Scientist: The target is a bacterial glutaredoxin: MAANIEIYTWSTCPFCIRAKALLDKKQAEYQEYTIDGDDVEREKMAKRANGRRSLPQIFIKDQHIGGCDDLYELEDQGKLDQLLEV

The starting binder is an antibody Fv, numbered sequentially along each chain: VH: QVQLQQWGAGLLKPSETLSLTCAVYGGSLRNDMWSWIRQPPGKGLEWIGEISHSGRTTYNPSLKSRVTMSVDTSKNQFSLKVSSVTAADTAVYFCARRDEYRHGFDVWGKGTTVTVSS VL: QSVLTQPPSASGTPGQRVSISCSGSSSINDKSWVWWYQQLPGTAPKLLIFANDKRPSGVPDRFSGSKSGTSASLAISGLRSEDEADYYCAALDSDFTAWVFGTGTKVTVL

Predicted structure:
């Protein structure tokens, strides 16, 4: 059973695109929330993201992973595949 | 406010290793990325690479084989080494913060002039 | 090739509008951001524009950025003598991993 993955993005943000490219490479399904210009949604994101307001912000199994660099960190450590599994 | 102070040897002979250090004041290494950018005399800017507080690096592909960056979280510092230098490595070297909000280089050191003798 | 090409120079008189182009088909498209940096003589660069057209706090609104197709532009309206500097665009490469700076434009105020 695949892990629940959520990503908050801006539609043109290159770090959002880069983060999604890694998830796509893993053939992971994720729920994307594209929040360009939506301050209410950005505040909701920030509350889940331990106050971080940058894009993207990624959640796997409701755990706050962080942004693009944090996702790639997990991949480089060999930990991402396990986290993407239920 | 975050401020960067940088230092290192400014005069090198060909084949030596360039070594520079940047100290971060007024802020943490966490959440931002920490970069080195150089500017040859009279020329434009060239990104060398960046490092996270956990030590994850990304390097300019044209320099990758000769570049090593490191971070010392206990001293709130990050460093650059460039091996096998030639005259083409003569430049002003800047450390800079790439902030997580704008993803831009929003805080810069004052620069260190590095000259590689011919 | 990951090259961002800018005109080497631009000039204007005080009060005029000056525009600087930045072009690079491998790094600028509908999915990329363009940053702009100002470098005053003898100083480190300063972030001027991020996310194509957004100004950090403290950057005057006479500086504006735009992006269309494979090109971006920085405009300086109401040109002032303190705007005399080198200007660099920047973007990520096609893999969105490595930073590419533009070739730079020297702006002269006549």

How does it sit?

Colleague: The structures and binding outcomes here are all computed, not measured. Light Trp33 lies against the target's Trp10, Thr12, Cys13 and Pro14, while heavy Arg98, heavy His103 and light Leu92 gather around target Phe15. Heavy Glu100 pairs with target Arg52, and the second heavy loop, CDR-H2, faces an acidic target helix bearing Asp69, Glu73 and Asp76.

Scientist: What does heavy Glu100Asp do?

Colleague: Predicted affinity is about unchanged, so the starting design stays. The shorter CDR-H3 side chain keeps the salt bridge to target Arg52 and the hydrogen bond to Ser54, suggesting that either acid can reach them.

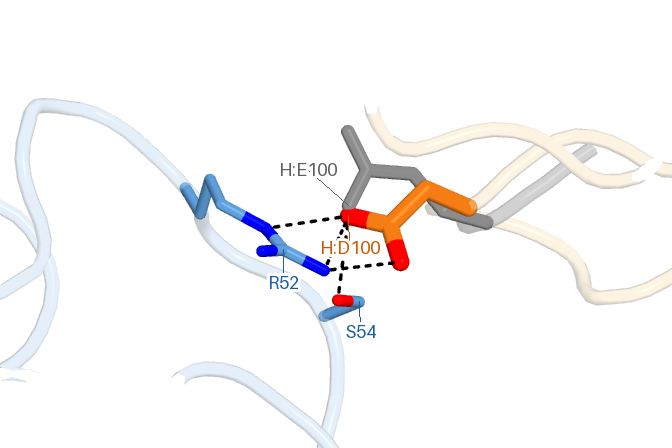
Heavy Glu100Asp, with the old side chain gray, the new one orange, and target Arg52 and Ser54 blue. Throughout, dashed lines are the polar contacts of just the one model drawn; the discussion ignores those that don't recur across predictions.

Scientist: And light Trp33Tyr?

Colleague: It is a far poorer predicted binder. This CDR-L1 tryptophan covers the target's Trp10 to Pro14 stretch and hydrogen-bonds to Thr12. A smaller ring may not span that surface, though the variant cannot be placed reliably enough to tell.

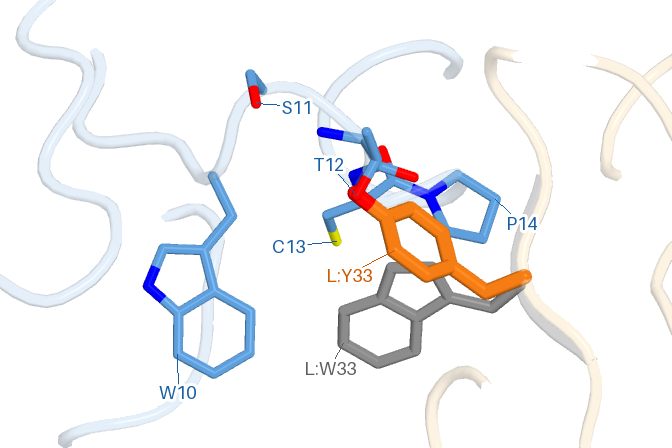
Light Trp33Tyr laid onto the earlier design's pose, beside target Trp10 through Pro14.

Scientist: What about heavy Arg56Leu?

Colleague: Predicted affinity decreases. This CDR-H2 arginine rests on target Tyr72 and Glu73 and forms a salt bridge with Asp76, despite the target's like-charged Arg18 nearby. The variant's pose is uncertain, but leucine cannot supply that bridge.

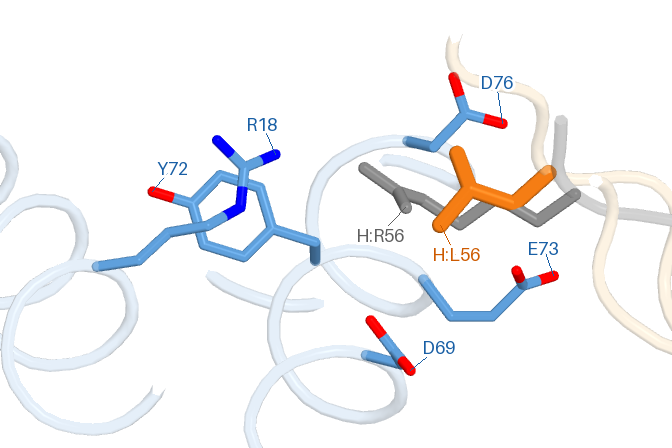
Heavy Arg56Leu with target Arg18, Tyr72, Glu73 and Asp76.

Scientist: How does heavy His103Tyr fare?

Colleague: It is predicted to be tolerated, but is not carried forward. Either ring in CDR-H3 meets target Phe15 and hydrogen-bonds to the Leu55 backbone. Elsewhere, heavy Ser52 gains a hydrogen bond to target Glu73 while light Trp33 loses one to target Thr12, among shifts that may cancel.

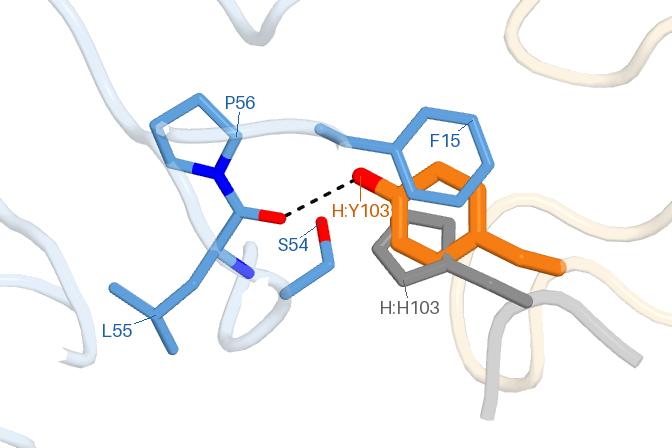
Heavy His103Tyr near target Phe15 and Leu55.

Scientist: What happens with light Trp33Asp?

Colleague: It underperforms in silico. There is no dependable pose, but a small, charged side chain is presumably a poor substitute for a broad ring against target Trp10 and Pro14.

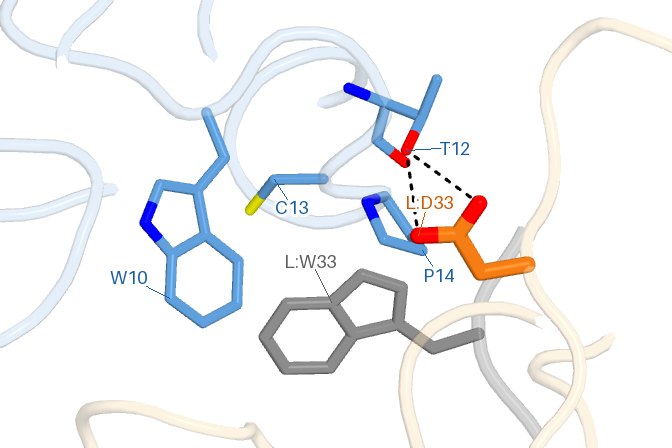
Light Trp33Asp with target Trp10, Thr12, Cys13 and Pro14.

Scientist: And heavy Arg102Leu?

Colleague: It comes out ahead in the prediction and becomes the best design so far. Neither residue at this CDR-H3 position touches the target consistently, and light Trp33 and Trp99 lose some packing, so contacts don't explain the gain. Removing positive charge from a loop that faces target arginines might help.

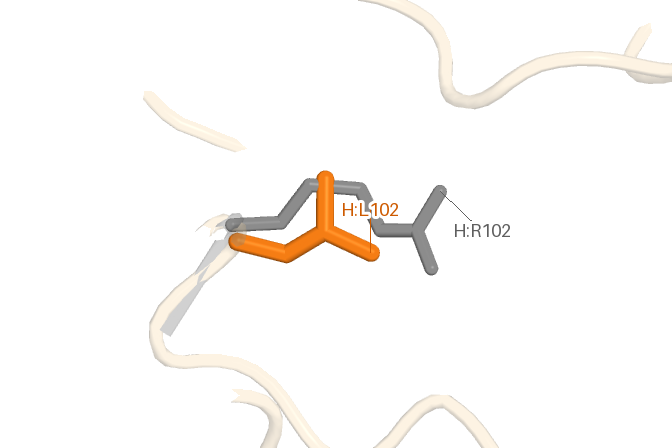
Heavy Arg102Leu, with no target residue close enough to draw.

Scientist: From there, what do light Asp30Lys and Phe96Asp do together?

Colleague: They make a poorer predicted binder. Light position 30, in CDR-L1, only grazes target Thr12 either way. In CDR-L3, light position 96 trades packing against target Pro14, Ile17 and Arg18 for a hydrogen bond from its backbone to Arg18. Losing the ring is a plausible cost, but neither mutation is isolated.

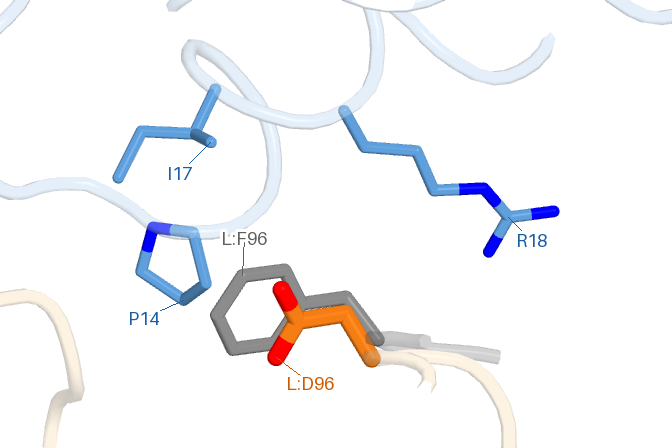
Light Phe96Asp beside target Pro14, Ile17 and Arg18.

Scientist: How about heavy Ser52Ile with heavy Tyr101Phe?

Colleague: The pair is predicted to be damaging. In the best design so far, heavy Tyr101 in CDR-H3 leans on target Arg42 and hydrogen-bonds to it; phenylalanine, lacking the hydroxyl, keeps only the packing. In CDR-H2, serine scarcely reaches target Glu73, whereas isoleucine presses against Asp69, which loses its contact with heavy Met33. Either the missing bond or a hydrophobic group beside an acid could be responsible.

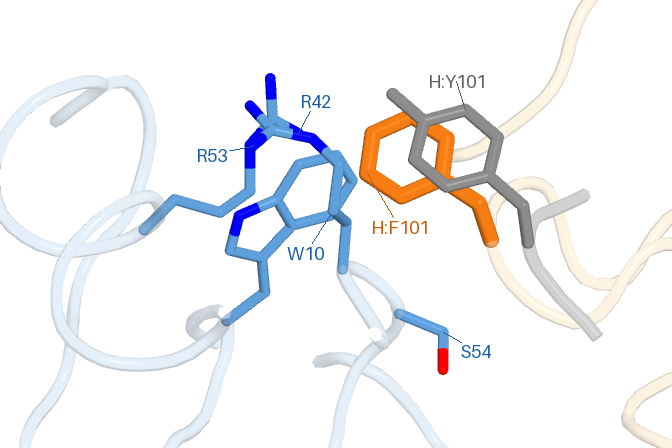
Heavy Tyr101Phe with target Trp10, Arg42, Arg53 and Ser54.

Scientist: What does heavy Asn31His do?

Colleague: It comes out level in the prediction and is not kept. Histidine in CDR-H1 lies against target Arg52 much as asparagine does.

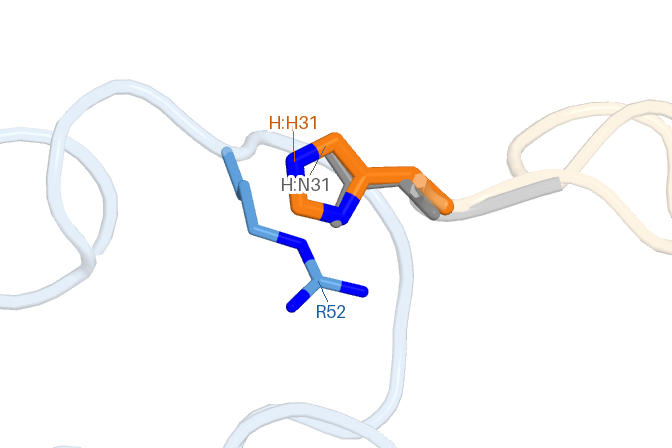
Heavy Asn31His next to target Arg52.

Scientist: And heavy Arg56Ile with light Thr97Glu?

Colleague: That variant falls behind in the prediction. The CDR-L3 glutamate turns simple packing against target Arg18 into a salt bridge, while the isoleucine touches target Glu73 and Asp76 but gives up the Asp76 bridge and the Tyr72 contact. The new charge pair apparently fails to compensate, though its separate effect is unknown.

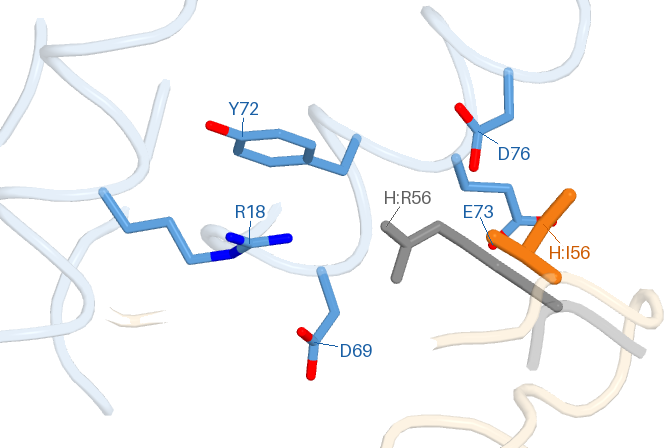
Heavy Arg56Ile among target Arg18, Tyr72, Glu73 and Asp76.

Scientist: What about heavy Arg56Lys?

Colleague: Predicted affinity drops. Lysine still touches target Glu73 but loses Tyr72 and Asp76. Positive charge alone seems insufficient: arginine's longer reach and flat guanidinium group probably let it pack and pair at once.

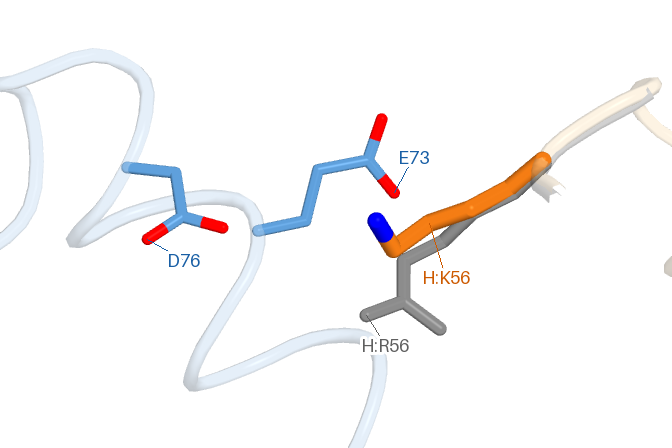
Heavy Arg56Lys near target Glu73 and Asp76, with the old binder laid onto the new pose.

Scientist: How does heavy Tyr101Gln compare?

Colleague: It performs about equally in silico, so the best design so far stands. Glutamine leaves target Arg42 and settles against Ser54. Neither the ring nor its bond to Arg42 appears essential.

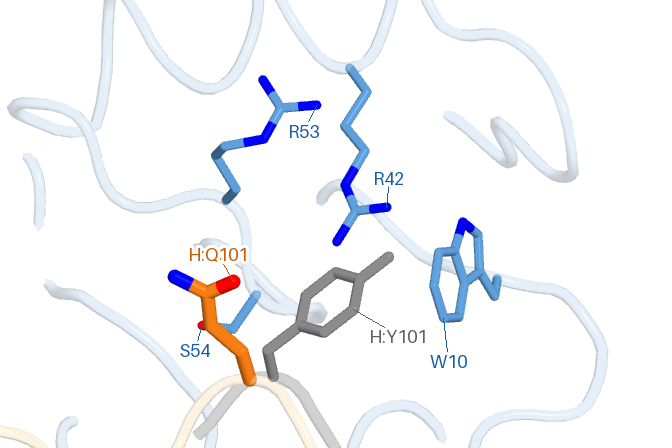
Heavy Tyr101Gln with target Trp10, Arg42, Arg53 and Ser54.

Scientist: And heavy Asn31His together with light Phe96Tyr?

Colleague: This is a better predicted binder, and both mutations join heavy Leu102. The histidine now hydrogen-bonds to target Arg52 as well as touching it. The tyrosine keeps an aromatic ring against target Pro14 and Ile17, though not Arg18 in this model. Since the histidine alone makes little difference, the tyrosine seems to matter, by itself or in combination.

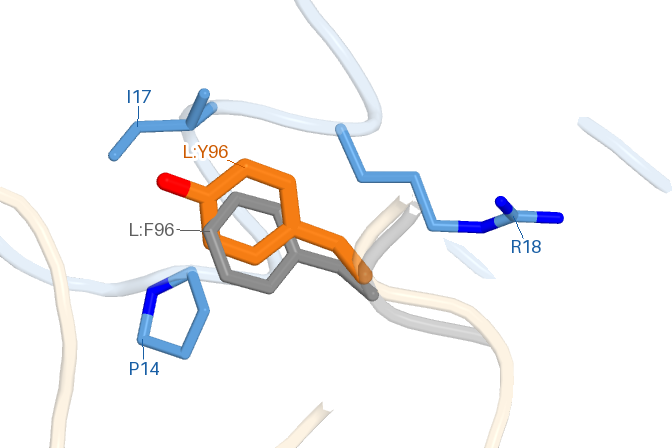
Light Phe96Tyr beside target Pro14, Ile17 and Arg18.

Scientist: What does heavy Tyr101Asp do?

Colleague: Predicted affinity increases, making this the best design so far. Aspartate exchanges tyrosine's contacts with target Arg42 for a hydrogen bond to the Ser54 backbone. Negative charge probably suits a target patch containing Arg42, Arg52 and Arg53, even without a salt bridge of its own. The gain comes despite heavy Arg56 losing a bridge to target Asp69 and light Trp33 losing its bond to the target's Thr12 backbone.

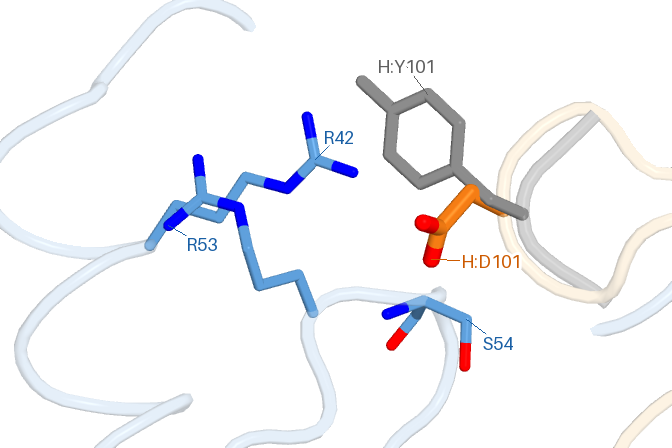
Heavy Tyr101Asp with target Arg42, Arg53 and Ser54.

Scientist: And heavy Asp101Arg?

Colleague: It comes out far behind in the prediction. Arginine loses the backbone hydrogen bond and merely brushes target Ser54, and the target's nearby arginines likely repel it. Heavy Arg56 gains salt bridges to target Asp69 and Glu73, which do not rescue the variant.

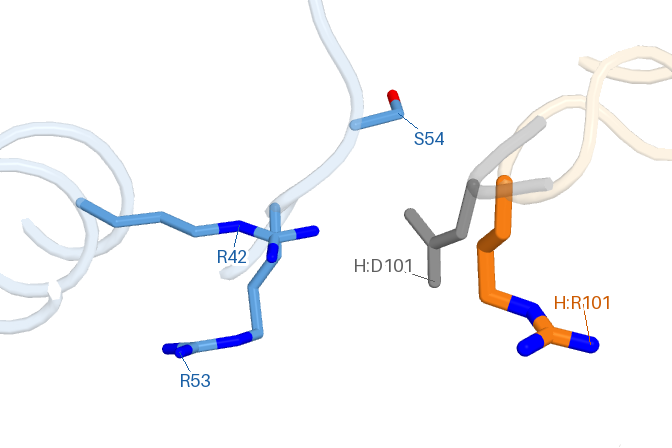
Heavy Asp101Arg with target Arg42, Arg53 and Ser54.

Scientist: What about light Trp33Phe with light Leu92Ile?

Colleague: Together they are predicted to be severely damaging. Beforehand, the tryptophan covers the target's Trp10 to Pro14 stretch, and the CDR-L3 leucine sits on Pro14 and Phe15; afterwards, the pose is unreliable. Phenylalanine cannot hydrogen-bond to target Thr12, and isoleucine branches differently, so either could contribute.

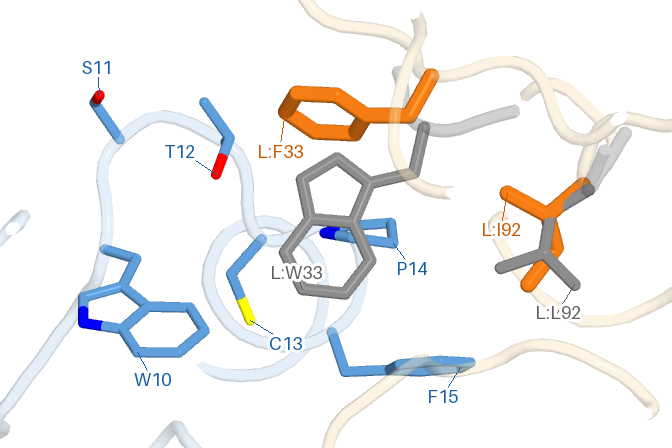
Light Trp33Phe and Leu92Ile beside target Trp10 through Phe15.

Scientist: Which design is best overall?

Colleague: The one carrying heavy Asn31His, Tyr101Asp and Arg102Leu with light Phe96Tyr: VH: QVQLQQWGAGLLKPSETLSLTCAVYGGSLRHDMWSWIRQPPGKGLEWIGEISHSGRTTYNPSLKSRVTMSVDTSKNQFSLKVSSVTAADTAVYFCARRDEDLHGFDVWGKGTTVTVSS VL: QSVLTQPPSASGTPGQRVSISCSGSSSINDKSWVWWYQQLPGTAPKLLIFANDKRPSGVPDRFSGSKSGTSASLAISGLRSEDEADYYCAALDSDYTAWVFGTGTKVTVL

It is a far better predicted binder than the start, with moderate confidence in the modelled interface.

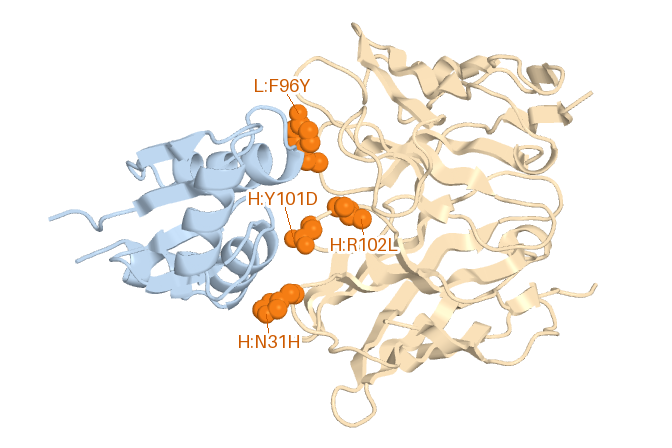
The final complex, with the target pale blue, the binder pale orange, and side chains that differ from the start as orange spheres.

Scientist: So what does this target want from a binder?

Colleague: The predictions favor broad rings around target Pro14: tryptophan at light 33 and an aromatic at light 96, best as tyrosine alongside heavy His31. Light Leu92, heavy Arg98 and histidine or tyrosine at heavy 103 cover target Phe15.

They also favor matching the target's charges, with arginine specifically at heavy 56 against the acidic helix, and either acid at heavy 100 plus aspartate at heavy 101 toward the basic patch. Leucine is preferred over arginine at heavy 102, even without steady contact. By these predictions, avoid shrinking light Trp33, replacing heavy Arg56 even with lysine, or putting positive charge at heavy 101.